# An antibody Fv against a RelE/ParE family toxin

The starting design is an antibody Fv that straddles the helices and strands of a type II toxin-antitoxin RelE/ParE family toxin from Gemmatimonadota. Every structure and outcome here is a computed prediction rather than a laboratory measurement.

Target: MRGKRIELEFIYTPLFERSIKGLLDDEAMRLVERLLLEAPETGNVVAGTGGVRKIRVGLPGRGKRGGGRVIYFYVAVRSRIYFLLGYAKNRAVDLTPLEKRVLRTLASQLQREE

Starting design: VH: EVQLVESGGGLVQPGKSLKLSCEASGFKFSNSFMHWVRQAPGRGLESVAYISLSSSKSKYADAVKGRFTVSRDNAKNLLFLQMNILKSEDTAMYYCARGFYPLDYWGQGTMVTVSS VL: DIQMTQSPSSLPASLGDRVTINCQASQDIEGILNWYQQKPGKAPKLLIYYVEVLEDGVPSRFSGSGSGRDSSFTISSLESEDIGSYYCQQSREFLGTFGPGTKLEIK

The predicted pose of the binder on its target:
């Protein structure tokens, strides 16, 4: 018997869309969506965020050092992925304590609202 | 280009009803939480209601609970506010706004005047 | 319910002044606070979200800071186009609540 394909709903939050402007195009996001359809829990959990995950994505035209990060929240019981934040790898600090607090609060609200 | 266009405002007598609409374009409407925010003339901003992506959750300011109902039609990209038992203190400009916080795009508003 | 206060309510200032507006929540809001500008006769516009992050296209003379219950908004050098009302909003809880506003006027 062949394995079932997971159906997922992808929600692009306004914060995410603002954060990826000029960084991640539609083609990059299609690749991210394909990866997450195959394995929605593939991203590492970011400590202190209540289950928010991080995945790396290649950035077209950026060369060897080009890389992006996509921050998402997976709600398995609803088969949903919320895209929360995107950024380039060249940041000196990955996620700041403030960003982690914001992500934790958003994850808690998303878990309760839907 | 994101656009939000409110309609349905006007002059109405106390105790009557009015239904506001907001037509959205330039984004995937079904992927956004939607809000109504009002502003009485010369006063500050007041959150009125929000509604979740699938309409499974909504919340209301205490001042409008039991009188106002927020709803949405994702197939038509429409957000609604049904306002019943209108009072003079409901007189305000009513804005449609999108966001999972912050509220990053706002319409230009539709004016509701409740007066005898 | 999270109540918001904001001071001053009215702020007359001169071009080039440094202007500061303060906002306080009734409980800790964990950095989930936004600032909006409303020019006369216009809809509100997002300036700053999550205390300190500037919305795209917002000039660098605008800034925000804060922690816990307290936040502030600063214009480093006031320009004529900055006239209007400014509102903070907590969104730690749905339904997000606004401060009462600050009306910024040129003397």
């Amino acid at each position: 018997m062949r394995g079932k394909r997971i159906e997922l709903e992808f929600i692009y939050t306004p914060l995410f869309e603002r954060s990826i402007k000029g960084l991640l195009d539609d083609e990059a996001m299609r690749l991210v969506e394909r990866l997450l359809l195959e394995a929605p829990e593939t991203g590492n959990v970011v400590a202190g965020t209540g289950g928010v995950r991080k995945i790396r994505v290649g950035l077209p035209g950026r060369g060897k050092r080009g890389g992006g990060r996509v921050i998402y929240f997976y709600v398995a019981v609803r088969s949903r992925i919320y895209f929360l934040l995107g950024y380039a790898k060249n940041r000196a600090v990955d996620l700041t304590p403030l960003e982690k607090r914001v992500l934790r609060t958003l994850a808690s609200q998303l878990q309760r609202e839907e | 280009e994101v656009q939000l266009v409110e309609s349905g405002g006007g002059l109405v007598q106390p105790g009557k009803s009015l239904k506001l609409s907001c037509e959205a374009s330039g984004f995937k409407f079904s992927n956004s939480f939607m809000h109504w925010v009002r502003q009485a003339p010369g006063r500050g901003l007041e959150s009125v209601a929000y509604i979740s992506l699938s309409s499974s959750k909504s919340k209301y300011a205490d001042a409008v609970k039991g009188r106002f109902t927020v709803s949405r039609d994702n197939a038509k990209n429409l957000l609604f506010l049904q306002m019943n038992i209108l009072k003079s203190e409901d007189t305000a400009m009513y804005y449609c706004a999108r966001g999972f916080y912050p509220l990053d795009y706002w319409g230009q508003g539709t004016m509701v005047t409740v007066s005898s | 319910d999270i109540q918001m206060t904001q001071s001053p309510s009215s702020l007359p200032a001169s071009l080039g002044d440094r202007v500061t507006i303060n906002c306080q929540a009734s409980q800790d809001i964990e950095g989930i606070l936004n600032w909006y500008q409303q020019k006369p006769g216009k809809a509100p516009k997002l300036l700053i979200y999550y205390v300190e992050v500037l919305e795209d296209g917002v000039p660098s003379r605008f800034s925000g800071s804060g922690s816990g219950r307290d936040s502030s908004f600063t214009i480093s050098s006031l320009e004529s186009e900055d006239i209007g009302s400014y509102y903070c909003q907590q969104s730690r809880e749905f339904l997000g609540t606004f401060g009462p506003g600050t009306k910024l006027e040129i003397k």

Heavy and light chain residues carry H: and L:, while target residues have no prefix. Numbering is sequential along each chain, and the parent is the best design so far.

The light chain lies along the C-terminal helix, from Leu98 to Glu113, and reaches Leu15 and Arg18 on an earlier helix. CDR-H3 covers Leu106 and Leu110, while CDR-H1 and CDR-H2 meet strand residues Ile11 and Tyr82 and the acidic terminus.

## The light chain and the helices

L:Y50F sharply weakens predicted binding to the target. In CDR-L2, L:Tyr50 rests against Leu15 and Val102. The mutant loses only a hydroxyl yet cannot be placed reliably, which those hydrophobic contacts do not explain.

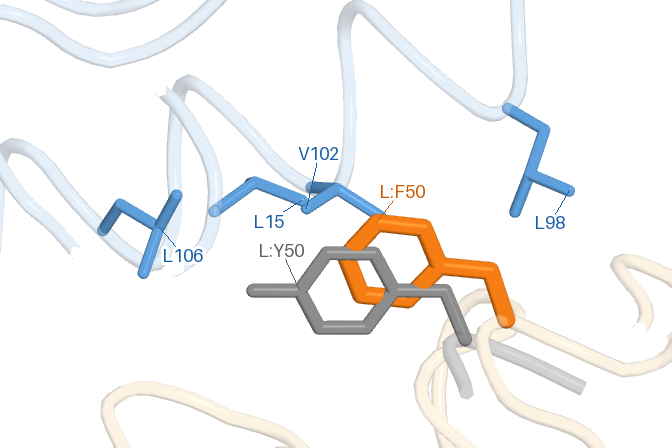
L:Y50F beside Leu15, Val102 and Leu106, with the old side chain gray, the new one orange and target residues blue. Each close-up shows one of several predicted models, with close polar atoms joined by dashes; the text counts only contacts that most of the models share.

Next to the parent, the L:F94Y mutant is predicted to bind much worse. L:Phe94 in CDR-L3 lies against Gln109 and Glu113. An added hydroxyl may be awkward there, but without a dependable model the cause stays open.

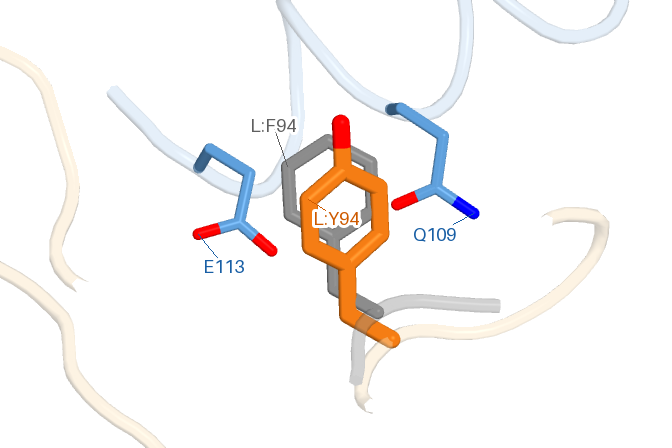
L:F94Y beside Gln109 and Glu113.

Following H:N31M, H:Y50N, L:Y49D and L:E55I, the Fv is expected to bind more weakly. The original residues touch Ile11, hydrogen-bond to Glu113, cover Leu15 and Arg18, and pair with Arg18, respectively. Isoleucine cannot keep that salt bridge, though the pose is uncertain and no single mutation can be blamed.

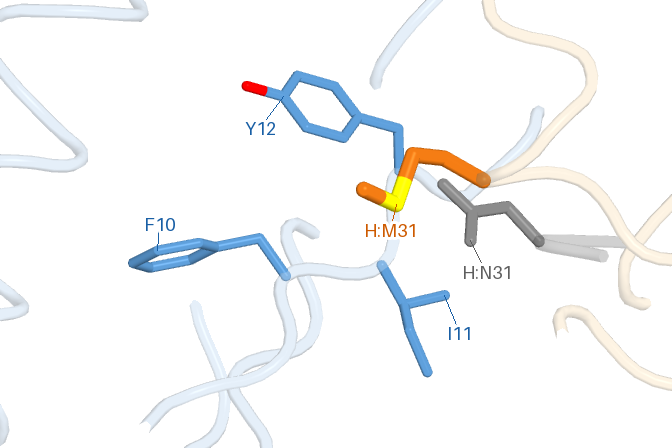
H:N31M beside Phe10, Ile11 and Tyr12.

## CDR-H2 and the strands

When H:S54E is modeled, the complex is stabilized. H:Ser54 hydrogen-bonded to Glu114, whereas the longer, charged glutamate forms a salt bridge with Arg80. That pairing apparently outweighs the nearby negative charge of Glu9 and the loss of H:Ser56's hydrogen bond to Glu114. This mutant becomes the parent.

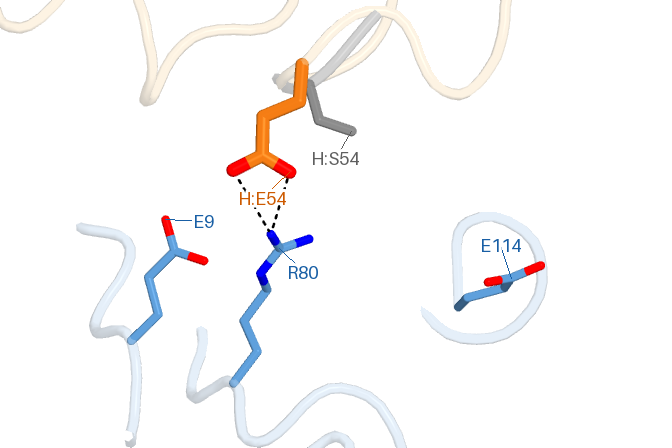
H:S54E among Glu9, Arg80 and Glu114.

## Aromatic positions across the interface

With L:Y50W and L:V51T in place, the Fv is predicted to underperform the parent. Tryptophan keeps Leu15 and Val102 and adds Glu99, while position 51 makes no lasting contact in either form. L:Tyr49 loses Leu15, so the larger ring may unsettle its neighbors.

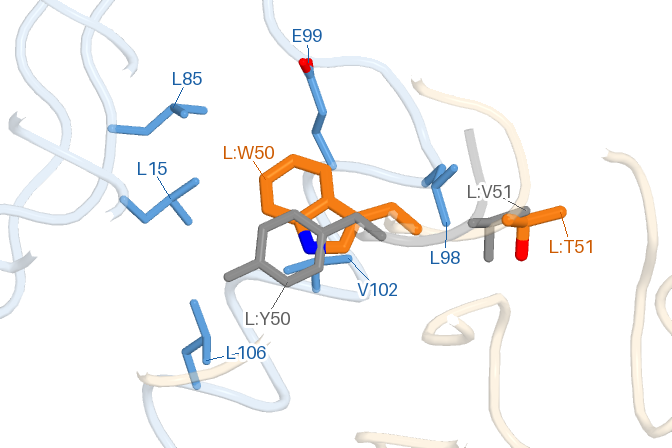
L:Y50W and L:V51T near Leu15, Glu99 and Val102.

H:Y105W with L:Y50D greatly weakens computed binding, and no convincing pose emerges. H:Tyr105 in CDR-H3 only grazed Arg18. The likelier problem is replacing the ring over Leu15 and Val102 with a small charged group, although the effects cannot be separated.

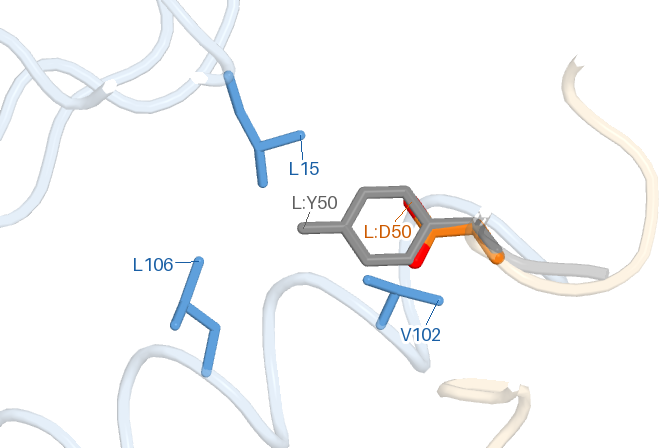
L:Y50D beside Leu15, Val102 and Leu106.

Compared with the parent, the H:F33Y and H:Y101F mutant is predicted to bind worse. In CDR-H1, H:Tyr33 retains the packing on Glu113 and adds a hydrogen bond. CDR-H3 position 101, previously disengaged, now meets Leu106 and Gln109. These apparent gains do not account for the decline.

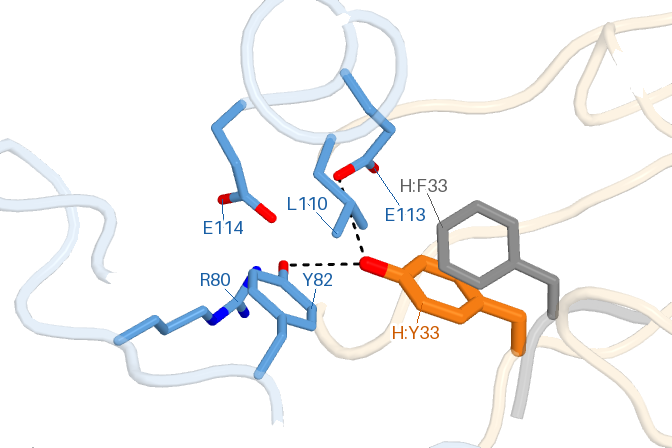
H:F33Y near Leu110, Glu113 and Glu114.

After H:N31H and H:Y101F, the Fv is expected to bind more strongly. Like asparagine, H:His31 touches Ile11, but it also lies against Glu9 and hydrogen-bonds to it. H:Phe101 has no persistent contact here, and H:Asp104 picks up Pro14. A polar ring plausibly suits this partly acidic strand, but neither mutation is tested alone. Both carry forward.

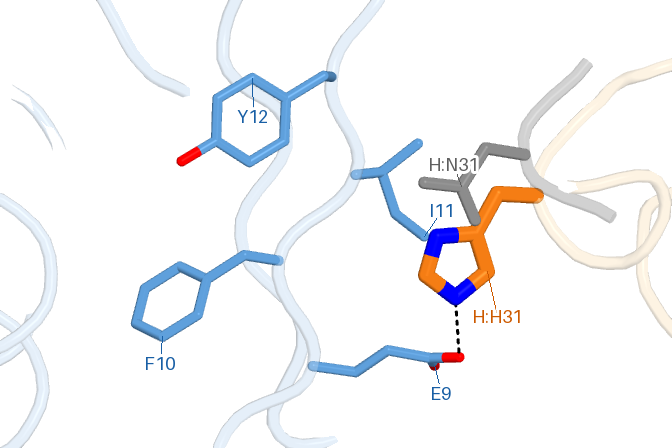
H:N31H beside Glu9, Phe10 and Ile11.

## Along the C-terminal helix

Modeling H:Y50F, L:I32V, L:D56E and L:F94L together destabilizes the complex. Without its hydroxyl, H:Phe50 lets go of Glu113. The shorter L:Val32 keeps Thr105 but loses Val102, L:Leu94 trades Glu113 for Gln109, and L:Glu56 preserves the Lys21 salt bridge. A looser hold on Glu113 may be part of the cost.

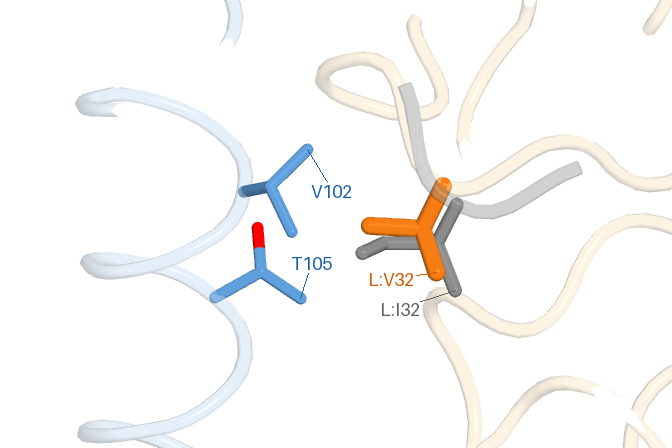
L:I32V beside Val102 and Thr105.

Carrying L:E30L, L:E55Q, L:R92Y and L:F94Y, the Fv falls short of the parent in predicted binding. L:Leu30 gives up the Arg104 salt bridge and Thr105 hydrogen bond, and L:Gln55 no longer pairs with Arg18. Position 92 loses its backbone hydrogen bond to Gln109. L:Tyr94 does fit this time, touching Glu113 and bonding to the Gln109 backbone, but probably cannot offset the lost polar contacts.

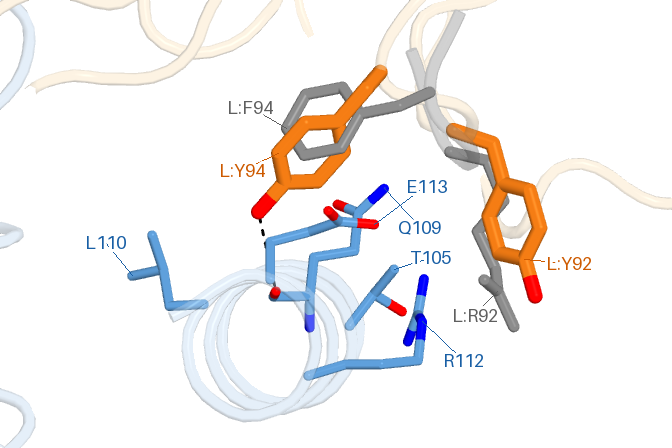
L:F94Y and L:R92Y near Gln109, Arg112 and Glu113.

The combination of H:Y50K, H:S56R, L:I32L and L:F94M strengthens predicted binding. H:Lys50 replaces the hydrogen bond to Glu113 with a salt bridge, and flexible L:Met94 spans Gln109 and Glu113, where phenylalanine in the parent reached only Glu113. H:Arg56 lies against Arg78 despite their like charges, while L:Leu32 keeps Thr105 but loses Val102. Elsewhere, H:Phe101 gains Leu15 as L:Tyr50 leaves it. The new charge pair is an attractive explanation, though the credit belongs to the set, which becomes the parent.

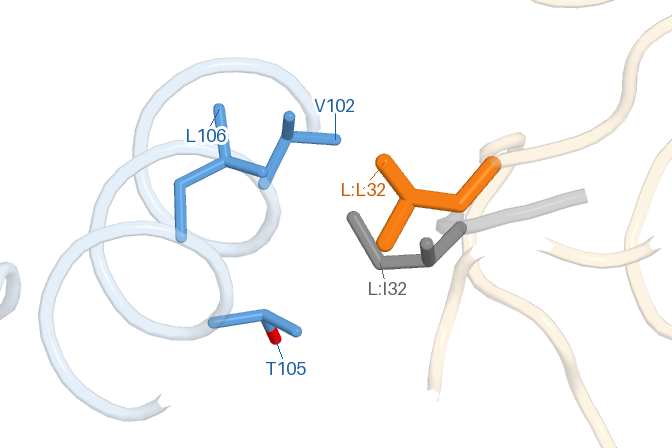
L:I32L beside Val102, Thr105 and Leu106.

## The loops around Pro14 and Ile11

Relative to the parent, H:P102H is predicted to bind far worse. The proline only brushed Pro14, and histidine makes no stable contact. H:Phe101 loses Leu15 and H:Asp104 loses its packing on Arg18, suggesting that proline's rigid backbone holds CDR-H3 in shape.

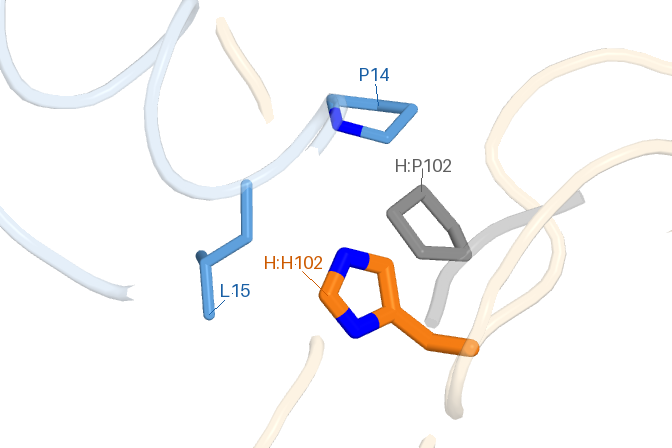
H:P102H near Pro14 and Leu15.

Following L:V53I, the Fv is expected to bind much more weakly. Neither side chain at this CDR-L2 position consistently touches the target, yet CDR-H3 again loses packing on Leu15 and Arg18. The effect looks indirect, and the contacts do not reveal how an extra methyl group causes it.

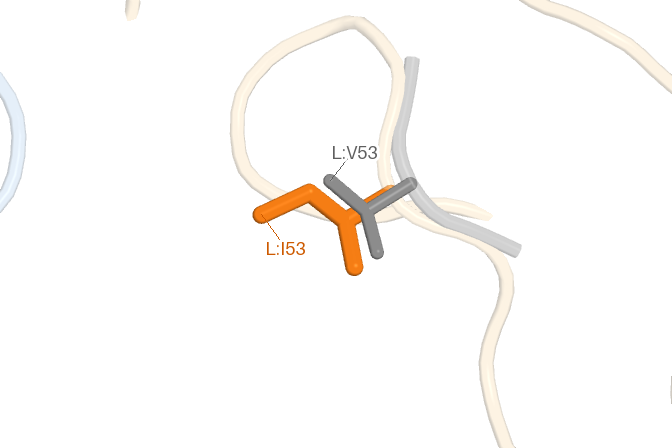
L:V53I, with the old binder laid onto the new pose and no target residue close enough to draw.

When H:H31W and H:K57R are modeled, the complex is strongly destabilized, leaving no trustworthy pose. In this parent, H:His31 hydrogen-bonds to the Phe10 backbone and touches Ile11, while H:Lys57 lies against Glu113. Tryptophan may be too bulky beside the strand, but the arginine could also contribute.

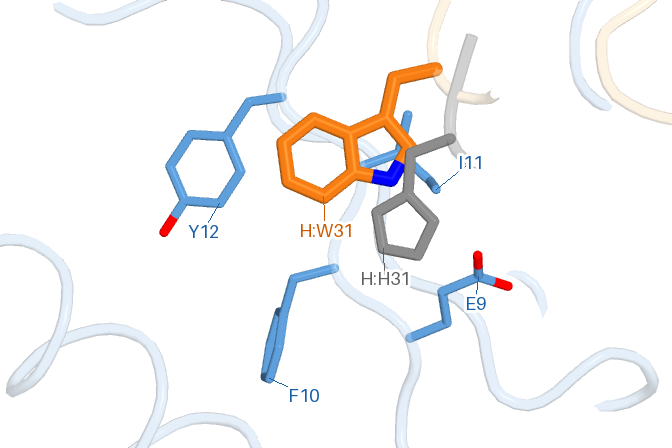
H:H31W beside Glu9, Phe10 and Ile11.

With H:S32F and L:V53I, the Fv is predicted to underperform the parent. H:Phe32 reaches Pro14, where serine made no regular contact, and L:Ile53 grazes Leu15 and Arg18. Meanwhile, H:His31 loses its Phe10 hydrogen bond and H:Leu53 leaves Ile11 and Arg80. The new packing seems to come at the expense of the grip on the strands.

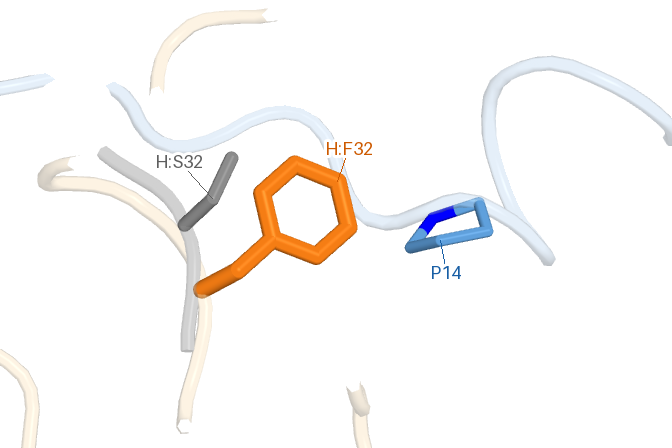
H:S32F beside Pro14.

## The whole interface

The best design carries H:N31H, H:Y50K, H:S54E, H:S56R, H:Y101F, L:I32L and L:F94M. It is confidently modeled and predicted to bind far better than the start.

Final design: VH: EVQLVESGGGLVQPGKSLKLSCEASGFKFSHSFMHWVRQAPGRGLESVAKISLESRKSKYADAVKGRFTVSRDNAKNLLFLQMNILKSEDTAMYYCARGFFPLDYWGQGTMVTVSS VL: DIQMTQSPSSLPASLGDRVTINCQASQDIEGLLNWYQQKPGKAPKLLIYYVEVLEDGVPSRFSGSGSGRDSSFTISSLESEDIGSYYCQQSREMLGTFGPGTKLEIK

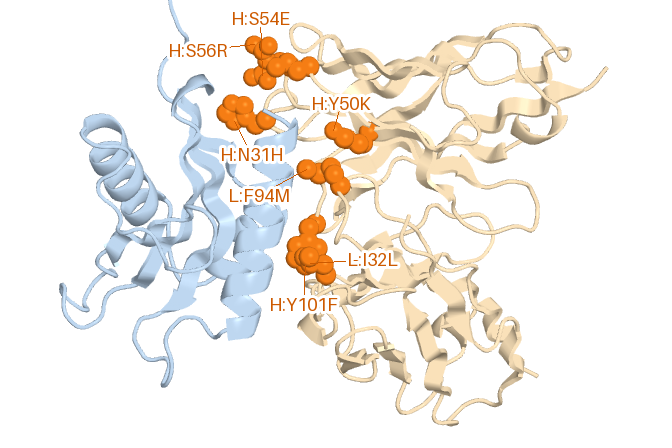
The final complex, with the target pale blue, the binder pale orange and side chains that differ from the start as orange spheres.

## What this target wants

The predictions favor complementary charges around a hydrophobic center. H:Glu54 facing Arg80 is the only gain traced to a single mutation. The favored design also pairs H:Lys50 with Glu113, H:Asp104 and L:Glu55 with Arg18, and L:Asp56 with Lys21, and keeps L:Glu30 bonded to Thr105.

In the center, the models favor phenylalanines at H:100 and H:101 over Leu110, Leu106 and Leu15, and tyrosine at L:50 against Val102. On the flanks, they favor a compact polar ring at H:31, leucine at H:53 against Ile11 and Tyr82, and methionine at L:94 along Gln109 and Glu113.

They argue against replacing L:Tyr50, removing acidic partners of the target's arginines, or adding bulk in CDR-H1. H:Pro102 and L:Val53 are best retained despite having little direct contact, and extra contacts alone do not promise stronger predicted binding.